# A nanobody against a bacterial pyridoxamine 5'-phosphate oxidase N-terminal domain-containing protein

Target sequence: MSVAELDRHRYLCLATVRRNGSEVRTPVWFASADGKLYVFSAGNSGKVKRLRHSSRARVAPCDARGGVRGDWREVTARVVTDRRLIERAHDALRAKYGWQLRILDLFARLAGRIERRAWIEIE

Starting nanobody, numbered sequentially rather than by an antibody scheme: EVQLVESGGGLVQPGRSLTLSCAASGFAHIEYIMGWYRQAPGKQRELVAAIFERDTKYADSVKGRFTISRDNAKNSIYLQMNSLRPEDTALYYCAALHIHLPTEYWGQGTQVTVSS

In silico complex, binder last:
Amino acid sequence: MSVAELDRHRYLCLATVRRNGSEVRTPVWFASADGKLYVFSAGNSGKVKRLRHSSRARVAPCDARGGVRGDWREVTARVVTDRRLIERAHDALRAKYGWQLRILDLFARLAGRIERRAWIEIE
Amino acid sequence: EVQLVESGGGLVQPGRSLTLSCAASGFAHIEYIMGWYRQAPGKQRELVAAIFERDTKYADSVKGRFTISRDNAKNSIYLQMNSLRPEDTALYYCAALHIHLPTEYWGQGTQVTVSS
């Protein structure tokens, strides 16, 4: 059962693990590409820092505020840096979120934050 | 915990002005794109105006007529709507979109009707 089936949901709750084993849950935008899911976040975010020491994560569909709406699945989440992969992931997000992502990207670019995004692959 | 409450809608004649207000609570505005969206009957919701920090974006159909502004002391945004046209008739929503997270909040909307 592929994680890509989760793509029909608008939001995903991503649970990442602190060094002490506790979880932190954050709602994220996500889109599928090549049978995997892709997420971006600020490069200095807590979830990115946590994924640098552990790729274990859990995901569940959720609402915009992180209220869980389905079963948790164990996954592997990794920060990726391949430019071509990031472009495909970004394109998948644009297709899914449309004008909302276009507005987000516009203001992130104007604020000089778009290059500081970290990209996360989930499988 | 975040709430967005719109006000200021109403019935006005073409060519007149209205100011919409959106009072926000429970959020730290610095990381949110604040904006106004509208939906006319039978149409999809569309962006009217958005503001983040000092930058603004407007739909082409409202440029030169509408102005978005923010008052940080009152935790509010406003939409000044001048030279109103019947085409501006819609339910107007305030929304907050986090610049880095998929967190979005929506108000319940305020009706603007432009008619003779």
């Amino acid at each position: 059962m592929s994680v890509a089936e989760l793509d029909r949901h608008r939001y995903l709750c991503l649970a990442t693990v602190r060094r002490n084993g506790s979880e932190v849950r954050t709602p994220v935008w996500f889109a599928s590409a090549d049978g995997k899911l892709y997420v971006f976040s600020a490069g200095n975010s807590g979830k990115v820092k946590r994924l640098r020491h552990s790729s274990r994560a859990r995901v569940a569909p959720c609402d915009a505020r992180g209220g869980v709406r389905g079963d948790w699945r164990e996954v592997t989440a990794r920060v990726v840096t391949d430019r071509r992969l990031i472009e495909r992931a970004h394109d998948a997000l644009r297709a899914k979120y449309g004008w909302q992502l276009r507005i987000l990207d516009l203001f992130a670019r104007l604020a000089g934050r778009i290059e500081r995004r970290a990209w996360i692959e989930i499988e | 915990e975040v709430q967005l409450v719109e006000s200021g809608g109403g019935l006005v004649q073409p060519g007149r002005s209205l100011t919409l207000s959106c009072a926000a609570s429970g959020f730290a505005h610095i990381e949110y794109i604040m904006g106004w969206y509208r939906q006319a009957p039978g149409k999809q919701r569309e962006l009217v105006a958005a503001i983040f920090e000092r930058d603004t974006k407007y739909a082409d159909s409202v440029k030169g007529r509408f102005t978005i502004s923010r008052d940080n002391a009152k935790n509010s945004i406003y939409l000044q709507m001048n030279s109103l046209r019947p085409e501006d008739t819609a339910l107007y929503y305030c929304a907050a979109l986090h610049i880095h997270l998929p967190t979005e909040y929506w108000g319940q909307g305020t009706q603007v009707t432009v008619s003779s």

All structures and binding effects described here came from computation, not experiment.

## 1. I99V

In the presence of I99V, predicted binding to the target appeared diminished. In the binder's CDR3 loop, I99 had rested against F107 and A108 of a target helix. The valine variant could not be placed reliably, but its shorter side chain may have filled this nonpolar site less well. The starting sequence remained the working design.

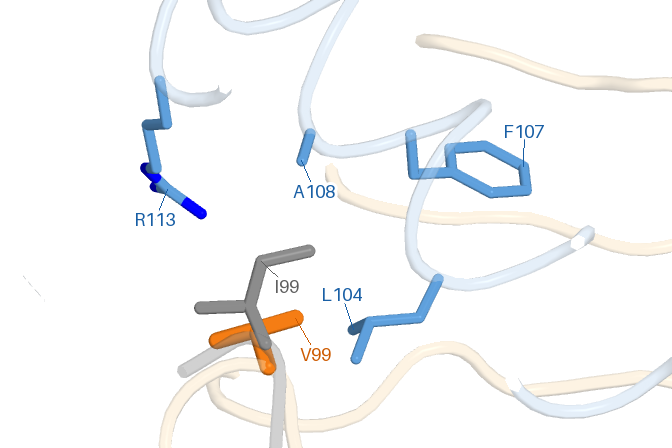
I99V is shown with the old side chain in gray, the new in orange, and target L104, F107, A108 and R113 in blue. In every panel, a dashed line is a polar contact in that particular model; some don't hold up in repeat predictions, and the text doesn't count them.

## 2. P102W

The computed effect of P102W on binding was strongly detrimental. This CDR3 proline had nestled against target Y11, P27, V28 and W29. No dependable structure emerged with tryptophan, whose large, rigid rings perhaps could not be accommodated there. Proline was retained.

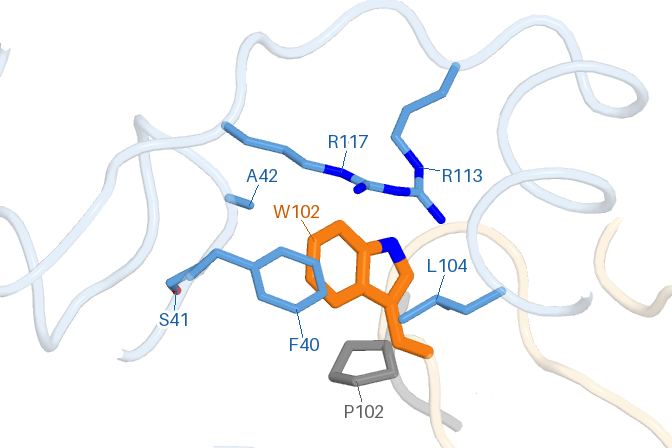
P102W is shown near target F40, A42, L104 and R113, with the old binder laid onto the new pose.

## 3. D55Y

The D55Y variant was predicted to bind more strongly. In CDR2, aspartate had held a charge against the nonpolar target residues F107 and L110. Tyrosine kept those contacts, reached target A111 and hydrogen-bonded to the backbone of L110. Its ring probably suited this surface better, although binder P102 lost contact with target Y11 and P27. D55Y entered the working design.

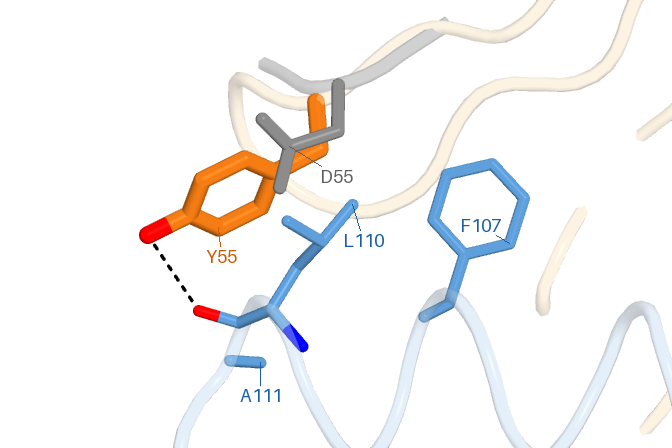
D55Y is shown with target F107, L110 and A111.

## 4. I33F

With I33F present, modelled binding appeared greatly diminished. I33 of CDR1 had lain against target L104 and F107. Phenylalanine is also hydrophobic, so size or shape was the likely difficulty, though the variant's geometry was too uncertain to confirm this. Isoleucine stayed.

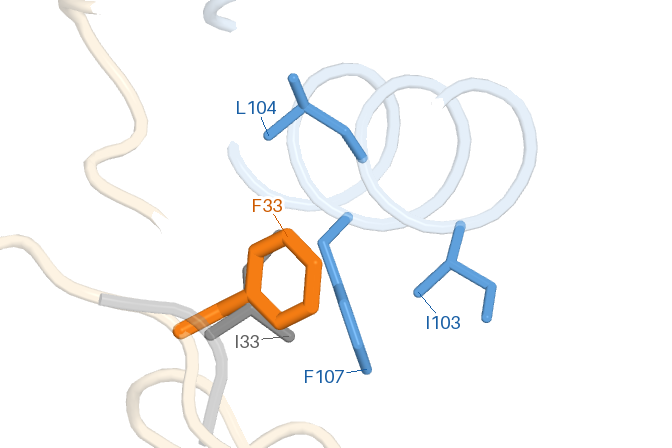
I33F is shown with target I103, L104 and F107.

## 5. P102M

The predicted effect of P102M was essentially neutral. In the working design, P102 now touched target W29 and F40 and made a backbone hydrogen bond to W29. Flexible methionine preserved the packing but not the bond. Binder L97 gained contact with target W29 and L104, while binder Y37 lost target I103. These changes may have balanced out, and the replacement was not adopted.

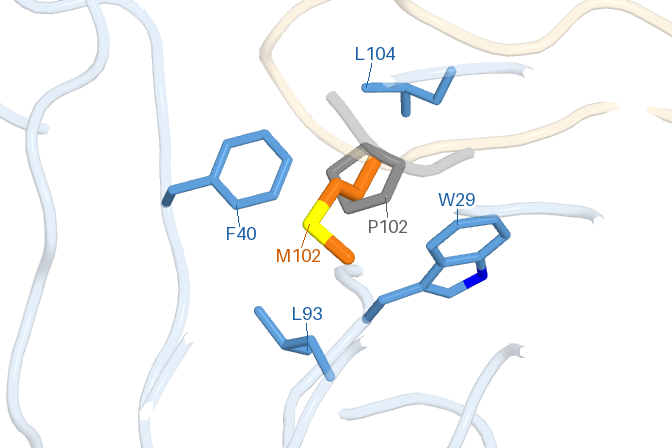
P102M is shown with target W29, F40, L93 and L104.

## 6. F52I

The F52I variant was expected to bind far less strongly. The CDR2 ring had met target F107, A111 and R113. Isoleucine gave no trustworthy arrangement; a smaller, branched side chain presumably could not replace that broad aromatic face. F52 was kept.

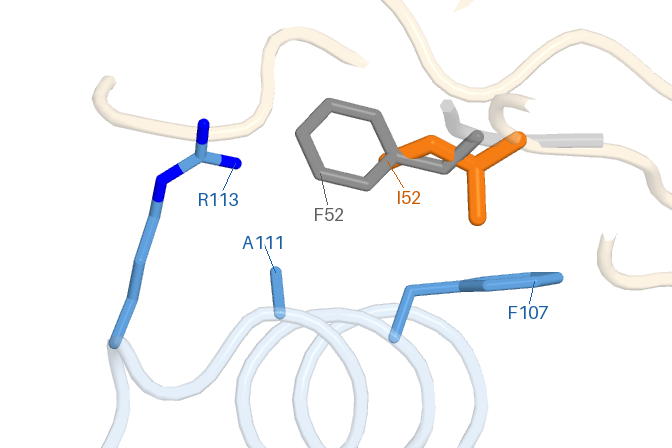
F52I is shown with target F107, A111 and R113.

## 7. P102L

In the presence of P102L, computed binding appeared diminished. Leucine preserved proline's contacts and added target L104, while binder L97 gained target W29. However, binder H100 lost its hydrogen bond to target R113, and framework residues Y37 and W106 parted from target I103 and W99, respectively. The wider losses may have outweighed the local gain, and proline remained.

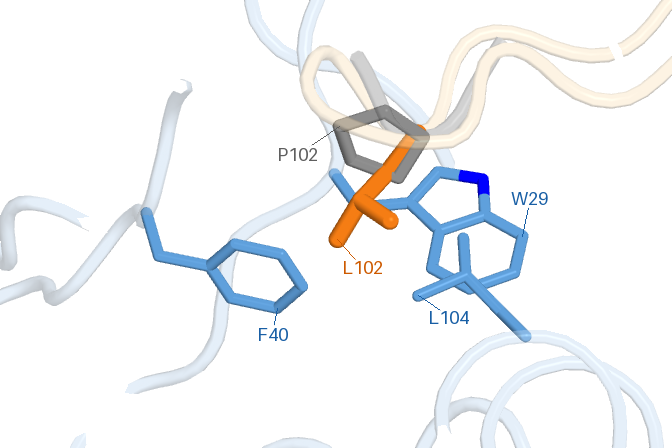
P102L is shown with target W29, F40 and L104.

## 8. Y55F

The effect of Y55F on predicted binding was strongly favorable. Removing the hydroxyl ended the hydrogen bond to the target's L110 backbone, but the ring still covered F107, L110 and A111. A partly buried hydroxyl must give up water, and its bond may not have repaid that cost.

CDR3 contacts also changed, which may have contributed. Binder H100 and L101 gained backbone hydrogen bonds to target W29, and binder P102 regained target Y11. Meanwhile, binder H100 lost its packing against target R113, and binder E104 lost a salt bridge to target R10 and a hydrogen bond to Y11. F55 was carried forward.

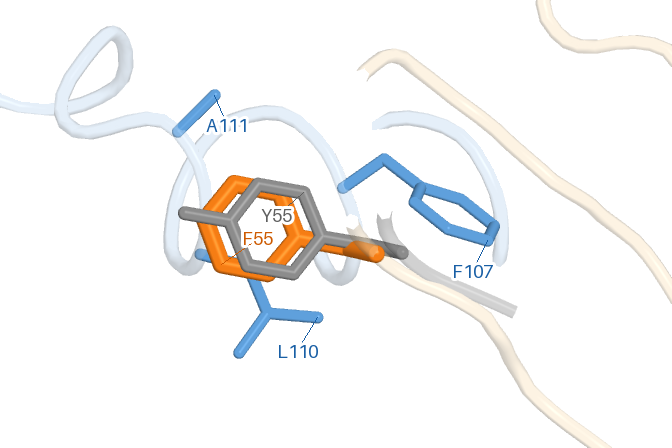
Y55F is shown with target F107, L110 and A111.

## 9. I33R

The I33R variant was predicted to bind less strongly. Isoleucine had fitted against target I103, L104 and F107, whereas arginine only grazed I103 and L104, and the binder sat differently. A long, charged side chain was probably a poor match for this hydrophobic patch. The replacement was dropped.

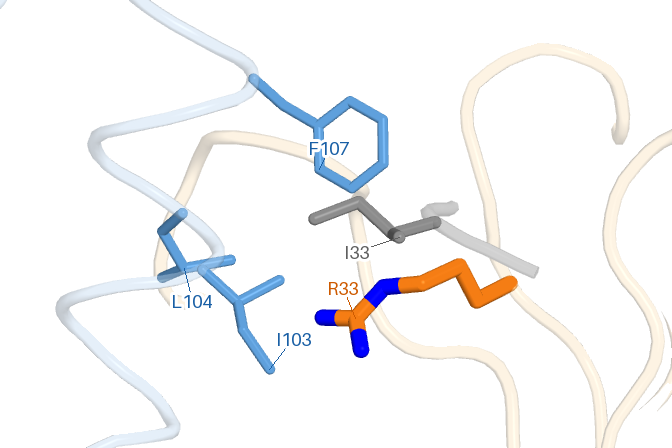
I33R is shown with target I103, L104 and F107.

## 10. A50H

With A50H present, modelled binding appeared largely unaffected. The CDR2 alanine had touched target F107, and histidine reached I103 as well. Binder Y37, however, lost target I103, and binder E104 lost its hydrogen bond to target Q100. The site seemed to accept a larger residue without net benefit, and alanine stayed.

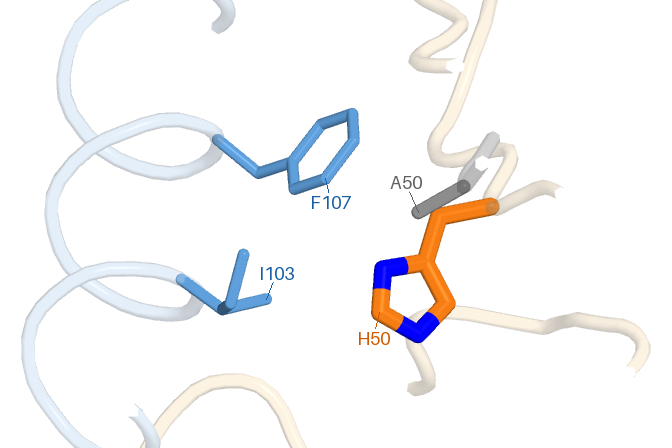
A50H is shown with target I103 and F107.

## 11. F52I

The computed effect of F52I, now alongside binder F55, was again strongly detrimental. F52 had still bridged target F107, A111 and R113, and the variant's placement was once more uncertain. The nearby ring at position 55 apparently could not compensate, so F52 remained.

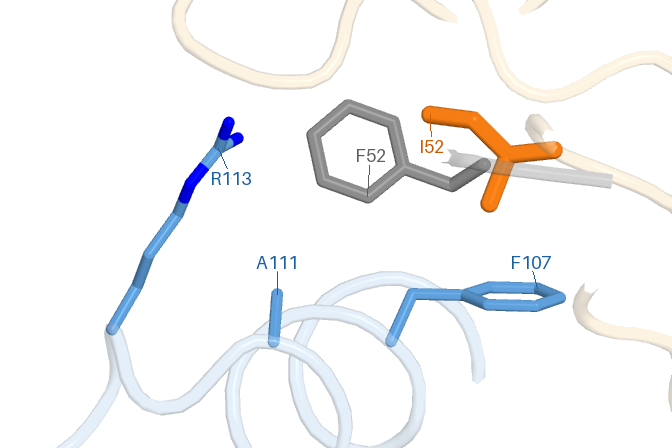
F52I is shown with target F107, A111 and R113.

## 12. P102L

The P102L variant of the F55 design was expected to bind far less strongly. Proline had contacted target Y11, P27, V28 and W29; leucine instead lay against W29, F40 and L104, with a backbone hydrogen bond to W29. Binder H100 and L101 lost their own backbone bonds to that tryptophan. This loss plausibly outweighed a new salt bridge from binder E1 to target R65 and contact between binder L97 and target W29. Leucine was not kept.

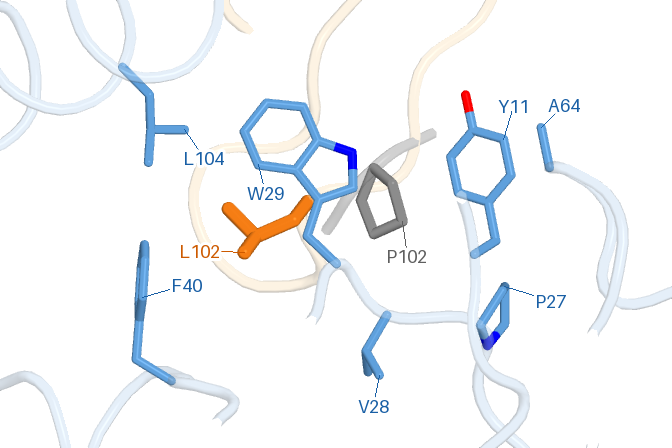
P102L is shown with target Y11, P27, V28, W29, F40 and L104.

## 13. L97I

In the presence of L97I, predicted binding appeared diminished. This CDR3 leucine had only brushed target W99 and L104, and isoleucine made no consistent contact. Such marginal contacts did not explain the result, although branching nearer the backbone might have disturbed the loop. L97 was retained.

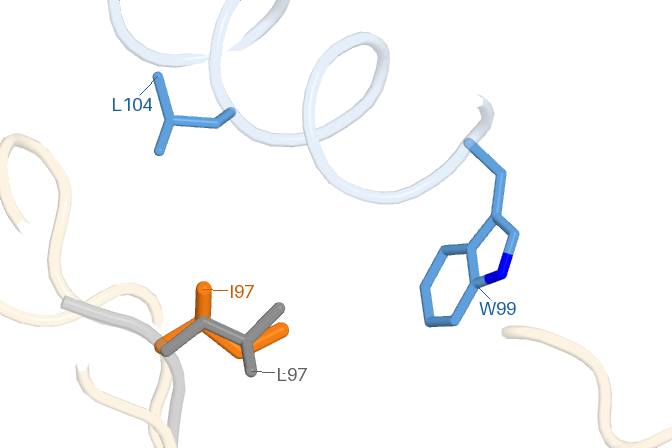
L97I is shown with target W99 and L104.

## 14. E104Q

The effect of E104Q on modelled binding was favorable. The CDR3 glutamate had hydrogen-bonded to target Q100; glutamine maintained that link and added a backbone hydrogen bond with target R65. With the salt bridge to target R10 absent since step 8, a neutral amide may have been less costly to withdraw from water than an unpaired charge. Q104 joined the working design.

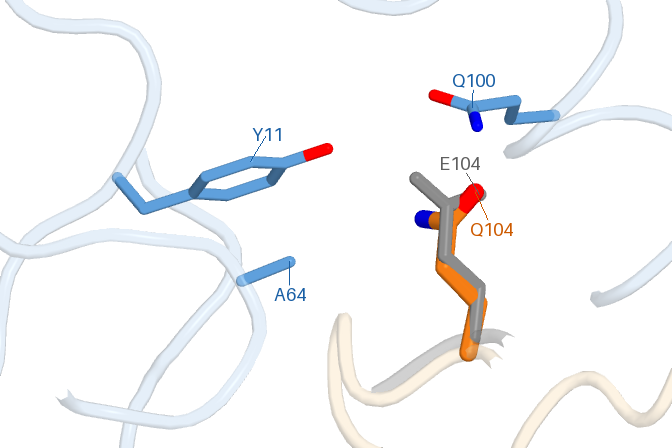
E104Q is shown with target Y11, A64 and Q100.

## 15. L101I

The L101I variant was computed to bind far less strongly. Leucine had made a backbone hydrogen bond to target W29, whereas isoleucine merely skimmed target P27 and K47. Binder H100 also lost its bond to W29, and binder P102 left target Y11 and P27. Binder L97 gained target W29 and L104, and binder H100 bonded to target R113, without making up the difference. Isoleucine's β-branch may have distorted the CDR3 backbone, and leucine stayed.

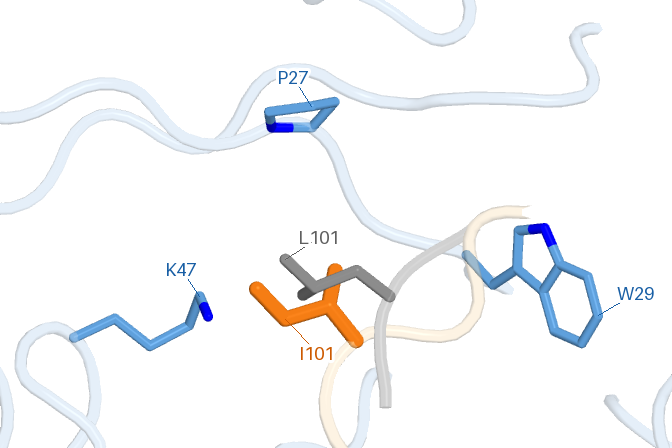
L101I is shown with target P27, W29 and K47.

## 16. P102L

With P102L in the Q104 design, predicted binding appeared greatly diminished. Leucine again exchanged target Y11, P27 and V28 for F40 and L104. Backbone hydrogen bonds vanished from binder H100 and L101 to target W29, and from binder T103 to target A64. New contacts of binder L97 with target L104 and binder H100 with target R113 seemed a poor substitute for that network. Proline was kept.

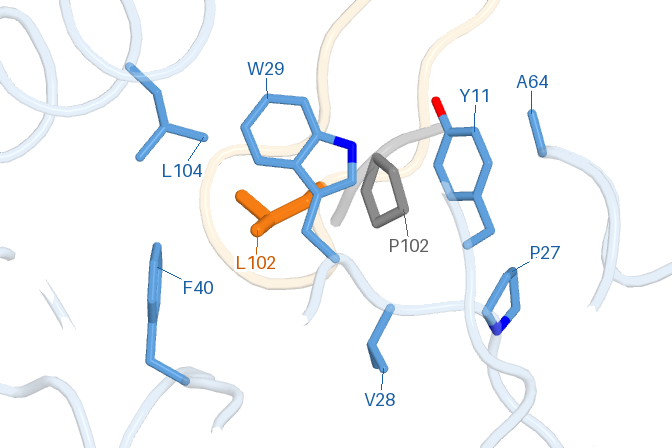
P102L is shown with target Y11, P27, V28, W29, F40, A64 and L104.

## 17. I51L

The computed effect of I51L was essentially neutral. Either side chain at this CDR2 position made only glancing contact with target F107, which probably left little to gain or lose. The working design was unchanged.

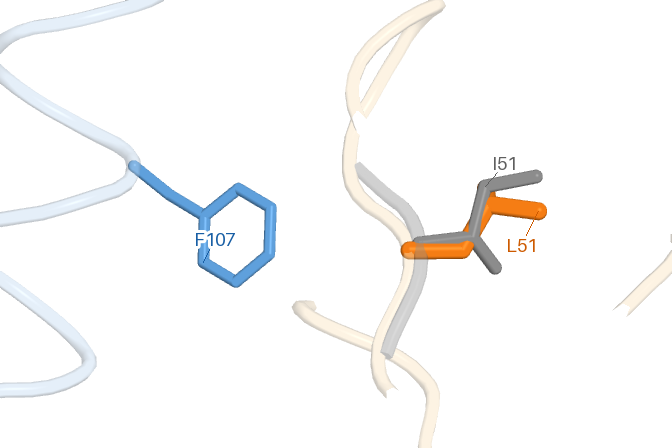
I51L is shown with target F107.

## 18. H100I

The H100I variant was predicted to bind about as strongly as the working design. Isoleucine preserved this CDR3 residue's backbone hydrogen bond to target W29 and its contact with A42, while adding target F40 and S41. The backbone bond may have mattered more than the side chain. The replacement was not adopted.

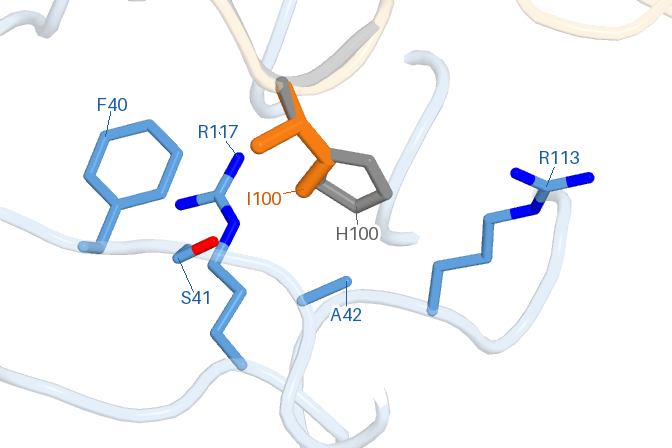
H100I is shown with target F40, S41, A42, R113 and R117.

## What the predictions favored

The best design was that of step 14, which differed from the start by D55F and E104Q and was predicted to bind far more strongly.

Final sequence: EVQLVESGGGLVQPGRSLTLSCAASGFAHIEYIMGWYRQAPGKQRELVAAIFERFTKYADSVKGRFTISRDNAKNSIYLQMNSLRPEDTALYYCAALHIHLPTQYWGQGTQVTVSS

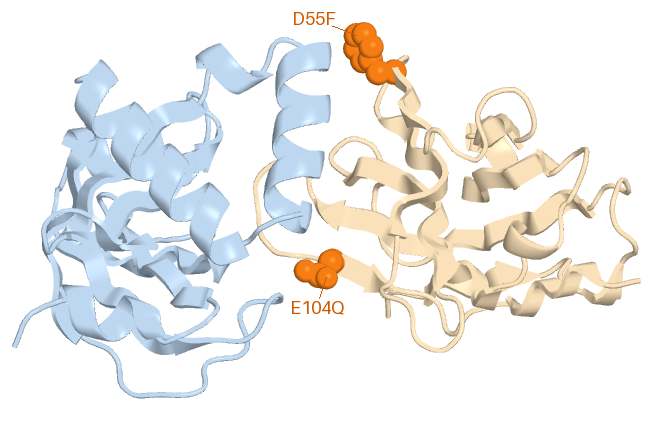
The whole final complex is shown with the target in pale blue, the binder in pale orange, and the side chains changed by D55F and E104Q as orange spheres.

The predictions favored a hydrophobic binder face against the target helix around F107. This meant an aromatic ring at binder position 52, phenylalanine over tyrosine and tyrosine over aspartate at 55, and isoleucine at 33 and 99. Extra bulk or charge at 33, loss of the ring at 52 and shortening at 99 were all disfavored.

They also favored a CDR3 backbone hydrogen-bonded to target W29, A64 and R65, with leucine at binder position 101, proline at 102 and a neutral amide at 104. Isoleucine at 97 or 101 and leucine or tryptophan at 102 were the replacements to avoid. Methionine was tolerated at 102, but was tried only before H100 and L101 had bonded to target W29. Binder positions 50, 51 and 100 accepted the replacements tried without benefit. Overall, the predictions appeared to reward preserving the loop's backbone bonds more than adding side-chain contacts around them.